# Side-chain swaps in a minibinder for a TetR family regulator

The target, a TetR family transcriptional regulator: MTPSPTAARATAGREPKQERAVRTRAQVLETAAELFAERGYDATSIVDIAERVGMTKGAVYFHFKNKEAMAIAVVESNYDRWPALLREVRTENLDPRSTVLALLDRTARAFHTDRTIQAGARLQSERSLIGTPLPEPYVGWIDLLAGLFEEAERAGQLKKGLNPRTAARVVVSSFYGMQHISDVLHHRADLMERWRELRDITLEAVLPSDQAPA

The starting minibinder, 73 residues long: MDIELYFDLYNRYAKRVLRAYHLEHLEREAGEPSEEEEADFARRRRELREMRAGVRAEAPTGEDFDALVRSFQ

Predicted complex (target, then binder):
Amino acid sequence: MTPSPTAARATAGREPKQERAVRTRAQVLETAAELFAERGYDATSIVDIAERVGMTKGAVYFHFKNKEAMAIAVVESNYDRWPALLREVRTENLDPRSTVLALLDRTARAFHTDRTIQAGARLQSERSLIGTPLPEPYVGWIDLLAGLFEEAERAGQLKKGLNPRTAARVVVSSFYGMQHISDVLHHRADLMERWRELRDITLEAVLPSDQAPA
Amino acid sequence: MDIELYFDLYNRYAKRVLRAYHLEHLEREAGEPSEEEEADFARRRRELREMRAGVRAEAPTGEDFDALVRSFQ
């Protein structure tokens, strides 16, 4: 298949063909994510994606062999997102309590506004429709938060007597339930309000702001 | 323990598992795998076991991670 000739290597023609192909692949994937988030996996077709992105079916196939490959790429991008988010929070040089709160706030914002994150969550809930088994995301998050809660414990910020891994399981379970219920009932319109409630009740209980230093 | 390193390694492992299972799934849907394809599947699974060991070594605990690994069987 001959790639469609780009009208020009314009004045910004310093961009190689490989760089333009990466941007086009990203556009296709973003569009797929939007449709997966809106309609779910089964109700989204390659034709729908091609029409929405303004490309032919053949051009879409150049980037992704089939719909399953697009779904897998969406899930993969979620796995890339989370370590990057933690690195961003760490650049703020916050104490352990504030690190956890900032991380979860950014995560809630991602679930609220990022169509790729929303698509990933939708695809996970519909994984029986996708042939490839999808790994559950919970283990990495539980381990991460357990480690962060151990840091908080060493700083005297974790509720006294609370086991860090127990706290991590509770927080991950609560966060998952919050985002899922918000999605099912309100299409995430209330998500940030529900996050503030979770923060003020559950995170405050786990990381009391008025606890005396050890 | 470097929790940032662990989280990075865990997510890289999850991506690699996803890619390996996706590829194997496509090959099996296309028909009966050849001896070469079966050897390829075995090689990829071996590589995943090695990655898993590295992630496991950095994990704050192995309990939930081991359960997850078993669920891929």

The site spans helical stretches of the target, E68 to R90 and V139 to E151, and a loop from G131 to E136. The binder meets it mainly through helix 1, with some help from helix 3. All structures and binding outcomes here are computed predictions, not assay results.

Each mutant is built on the best design so far, called the reference, and compared with it. Swaps always name binder residues.

## The middle of helix 1

Problem: Binder K15 lies against target E76, Y79 and D80, forming a salt bridge with D80. How does K15Y change binding?

Solution: It sharply erodes predicted binding, and the mutant cannot be placed reliably on the target. A neutral ring probably suits this acidic patch less well than a flexible, positive lysine.

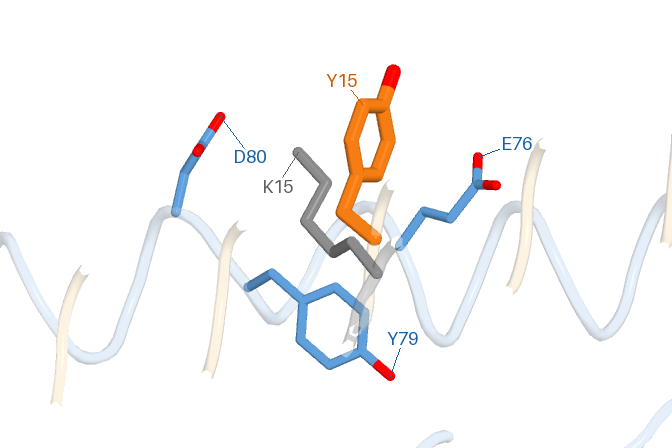
K15Y beside target E76, Y79 and D80, with the old side chain gray, the new one orange and target residues blue. Here and below, any dashes link polar atoms that lie close in one sampled model; the discussion ignores those that don't recur across predictions.

Problem: Binder F7 nestles among target W82, P83, L86, G140, W141 and L144. Does the F7I mutant retain, exceed or fall short of the reference's binding?

Solution: It is predicted to fall far short, with no dependable binding arrangement. Isoleucine is hydrophobic too, but likely cannot fill the pocket as the ring does.

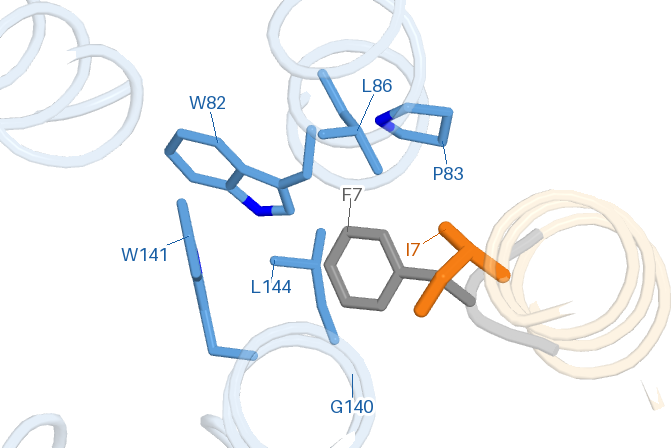
F7I among target W82, P83, L86, G140, W141 and L144.

Problem: Might F7V, in that same pocket, be expected to bind more poorly?

Solution: Yes, much poorer binding is expected, and the contacts are uncertain. Valine is smaller still and presumably leaves the pocket underfilled.

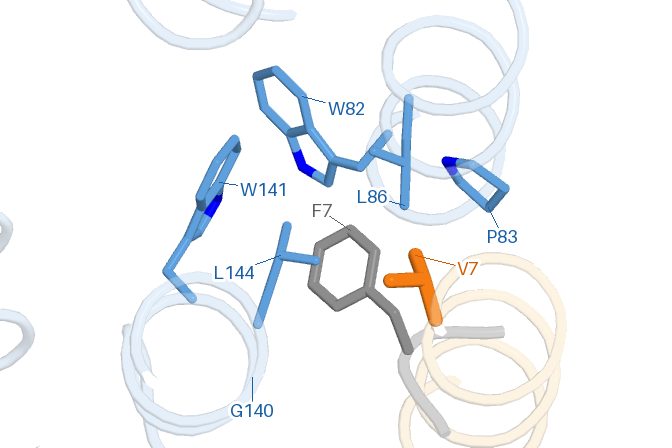
F7V among target W82, P83, L86, G140, W141 and L144.

## The end of helix 3

Problem: Binder F72 rests on P135 of the target loop. Is binding preserved, improved or reduced following F72M?

Solution: Reduced, in the prediction, with no clear placement for the mutant. A flat ring may stack on proline better than flexible methionine does.

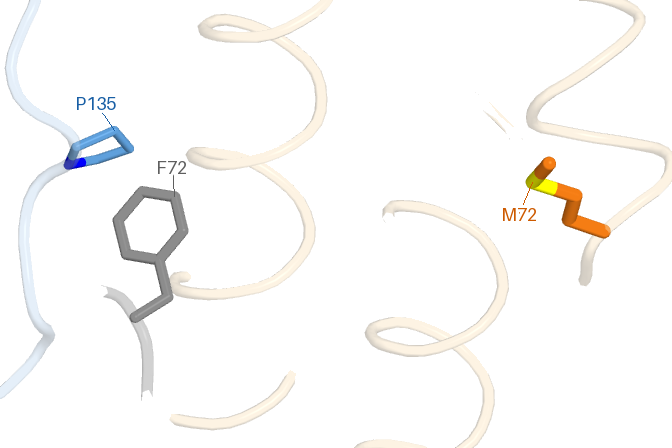
F72M near target P135, with the mutant laid onto the reference's pose.

Problem: Binder S71 has no lasting contact with the target. Would S71Q bind more weakly than the reference, or more strongly?

Solution: More strongly, the prediction says, and this mutant becomes the reference. Q71 only grazes target E136, but binder L68 now meets target P135, and binder F72 reaches target P133 and L134. The benefit may come indirectly, from helix 3 settling against the loop.

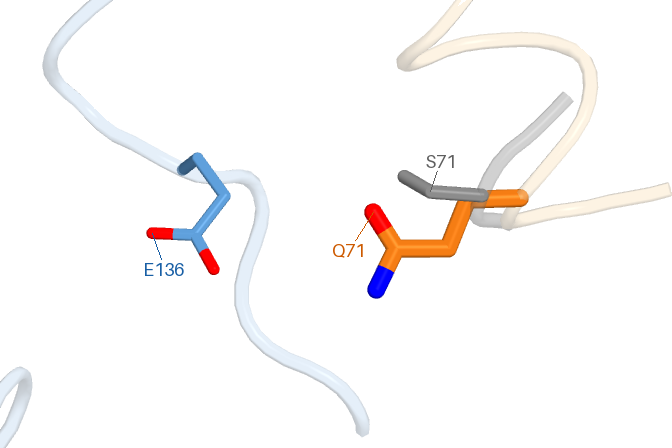
S71Q beside target E136.

## Around the rim of the site

Problem: Binder Y6 leans on target D143 and hydrogen-bonds to it. What does Y6T do to binding?

Solution: It greatly weakens modelled binding and leaves the complex ill defined. Threonine keeps a hydroxyl, but is probably too short to replace tyrosine's bond and packing.

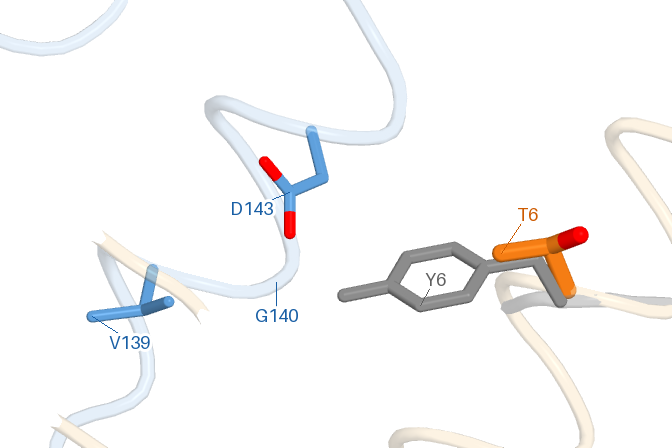
Y6T near target V139, G140 and D143.

Problem: Binder H25 sits against target G131. Does H25K match, exceed or fall short of the reference?

Solution: Its computed binding falls far short, with no trustworthy pose. A compact ring may fit the loop better than a long charged chain, though this one contact explains little.

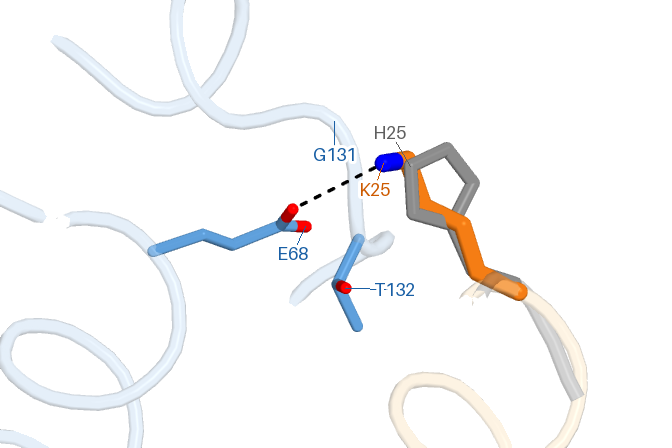
H25K near target E68, G131 and T132.

Problem: Binder F65, in helix 3, touches target V139. Might F65E bind more poorly?

Solution: Yes, far poorer binding is expected, and no convincing complex emerges. Putting a charge beside valine likely spoils a hydrophobic contact and may also unsettle the binder's fold.

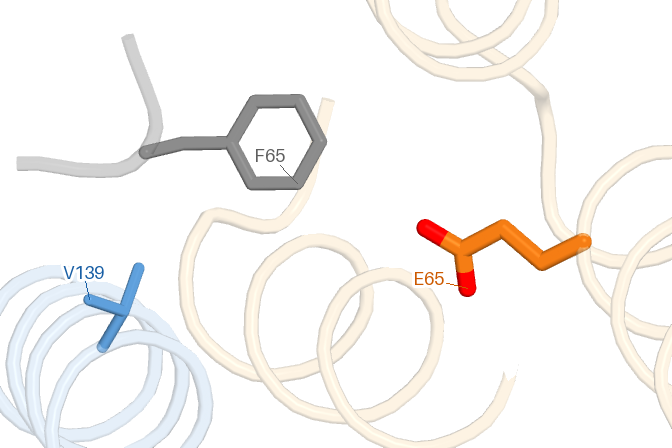
F65E near target V139, with the mutant laid onto the reference's pose.

Problem: Binder H22 contacts target E68, I72 and T132, hydrogen-bonding to T132. Does H22Y preserve, improve or reduce binding?

Solution: It greatly reduces predicted binding, leaving the new contacts unresolved. The longer tyrosine may crowd this spot and miss the hydrogen bond.

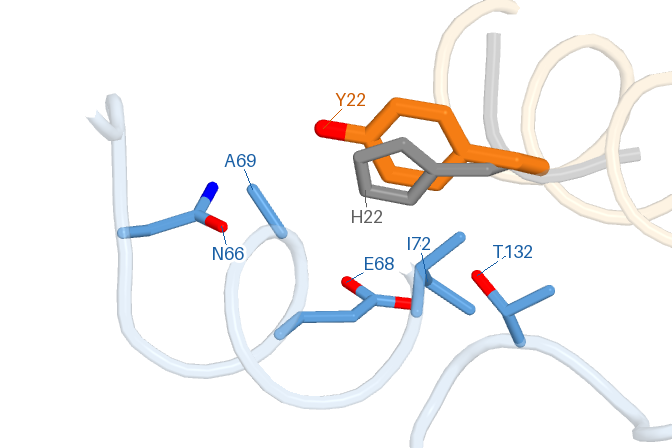
H22Y near target N66, E68, A69, I72 and T132.

## Along the length of helix 1

Problem: Binder K15 still lies against target E76 and Y79 and pairs with D80. Would K15R bind more weakly or more strongly?

Solution: Much more weakly, by prediction, and without a settled pose. Since both arginine and tyrosine lose ground, lysine's slim shape probably matters, and positive charge alone seems insufficient.

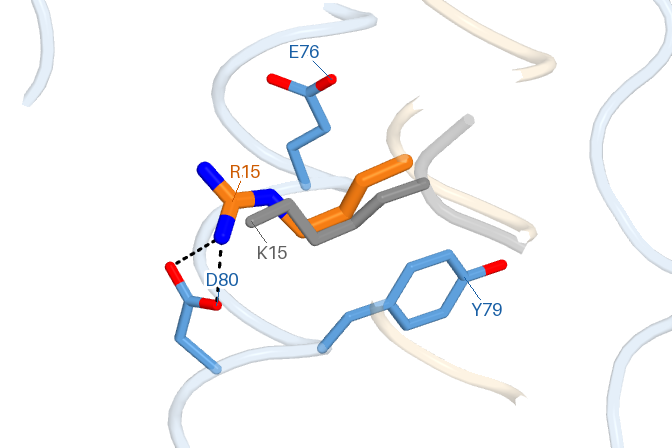
K15R beside target E76, Y79 and D80.

Problem: Binder Y6 hydrogen-bonds to target D143, binder H25 meets target G131, and binder L26 just brushes target N66. How do Y6F, H25K and L26D together change binding?

Solution: They severely erode computed binding, and the mutant's position is uncertain. Y6F removes a bonding hydroxyl and L26D adds a charge, but neither can be singled out. H25K alone already causes a large predicted loss and could account for this one.

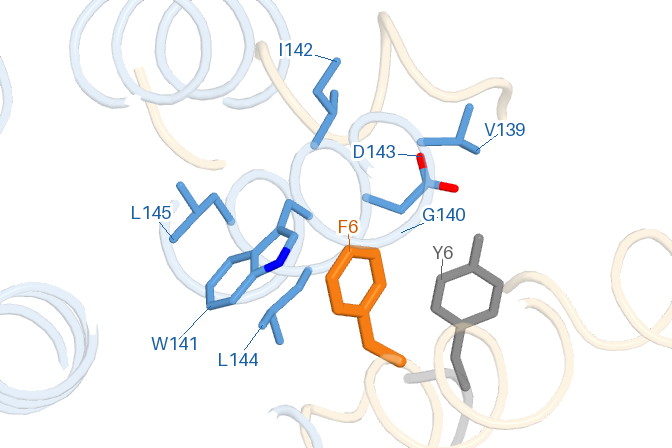
Y6F near target V139, G140, D143 and L144, with the mutant laid onto the reference's pose.

Problem: Binder A14 touches target Y79 and P135, binder V17 also meets P135, and binder Q71 grazes target E136. Does a mutant with A14M, V17L and Q71N retain, exceed or fall short of the reference's binding?

Solution: It is predicted to exceed it, and all three swaps enter the reference. M14 and L17 keep the same partners, while N71 makes no consistent contact. Binder Y10 shifts its hydrogen bond from the backbone of target E136 to that of G140, and binder T61 loses touch with target R165. Larger hydrophobic side chains may fit more snugly around target P135, but no single swap can take the credit.

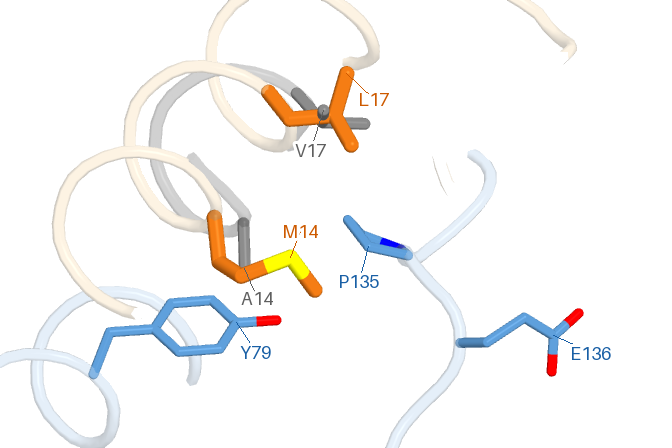
A14M and V17L near target Y79, P135 and E136.

Problem: Binder A20 makes no regular contact with the target. Might A20Q be expected to bind more poorly?

Solution: Yes, much poorer binding is expected. Q20 does not engage the target either, yet binder H22 loses its contact with target E68 and its hydrogen bond to T132, and binder P60 parts from target D143. The binder may shift, but local contacts do not explain why.

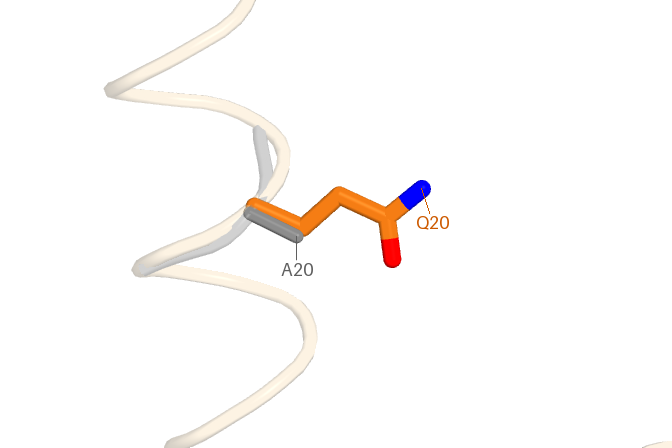
A20Q, with no target residue close enough to be drawn.

## The patch around target W82

Problem: Binder N11 lies against target Y79 and P83. Is binding preserved, improved or reduced following N11F?

Solution: Greatly improved, as modelled, making this mutant the reference. F11 keeps both partners and adds target W82, while binder L18 gains target Y79. Binder K15 stops packing against target Y79 and D80 but keeps its salt bridge, and binder H22 loses contact with target E68. An aromatic ring likely suits this nonpolar patch much better than a polar amide.

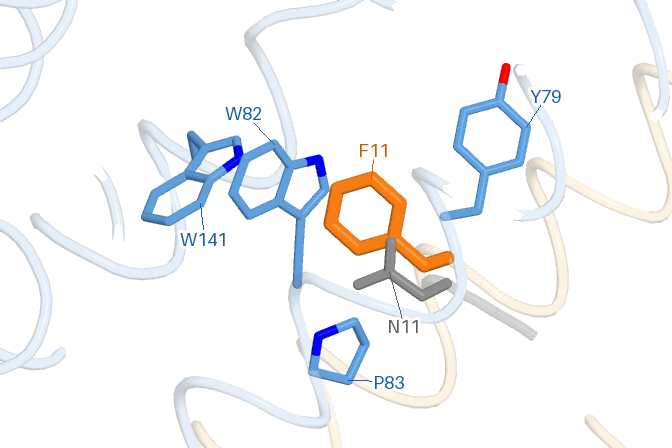
N11F among target Y79, W82, P83 and W141.

Problem: Binder F7 still occupies the pocket of target W82, P83, L86, G140, W141 and L144. Would F7Q bind more weakly or more strongly?

Solution: Far more weakly, the prediction says. Q7 hydrogen-bonds to the backbone of target G140 and touches L144, but loses the rest of the pocket. Binder K15 again packs against target Y79 and D80. These gains apparently cannot replace a buried ring, consistent with F7I and F7V.

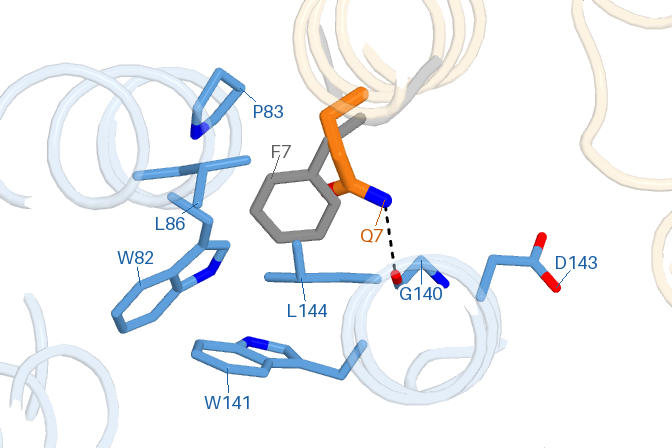
F7Q among target W82, P83, L86, G140, W141, D143 and L144.

## The whole interface

The best design carries N11F, A14M, V17L and S71N (by way of Q71): MDIELYFDLYFRYMKRLLRAYHLEHLEREAGEPSEEEEADFARRRRELREMRAGVRAEAPTGEDFDALVRNFQ

It is predicted to bind far better than the starting design, with a confidently modelled interface in which binder N71 now touches target V139.

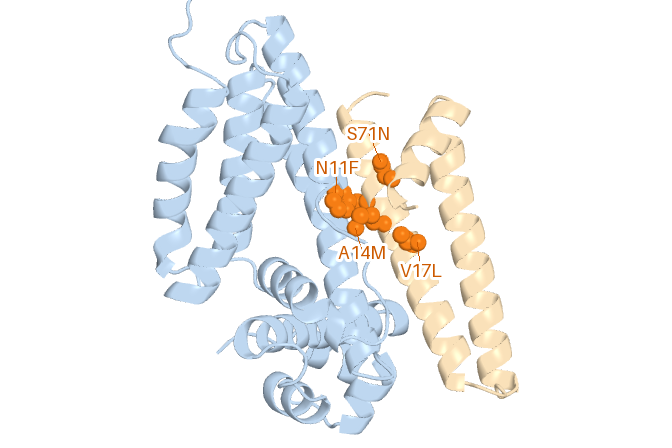
The final complex, with the target pale blue, the binder pale orange and side chains that differ from the start as orange spheres.

The predictions favor a hydrophobic face on binder helix 1: phenylalanines at 7 and 11 around target W82 and P83, followed by M14, L17 and L18 over target Y79 and P135. The support for M14 and L17 comes only from a combined swap. Polar partners flank this face, with binder Y6 bonding to target D143 and binder Y10 to the backbone of target G140. Binder E4, D8, K15 and R19 pair with target R90, R87, D80 and E76, respectively.

On the binder, the predictions also favor keeping histidines at 22 and 25, alanine at 20, and phenylalanines at 65 and 72, although those last three make no steady contact in the final complex. They disfavor smaller or polar side chains at 7, threonine at 6, and bulkier replacements for lysine at 15, even one that keeps its charge.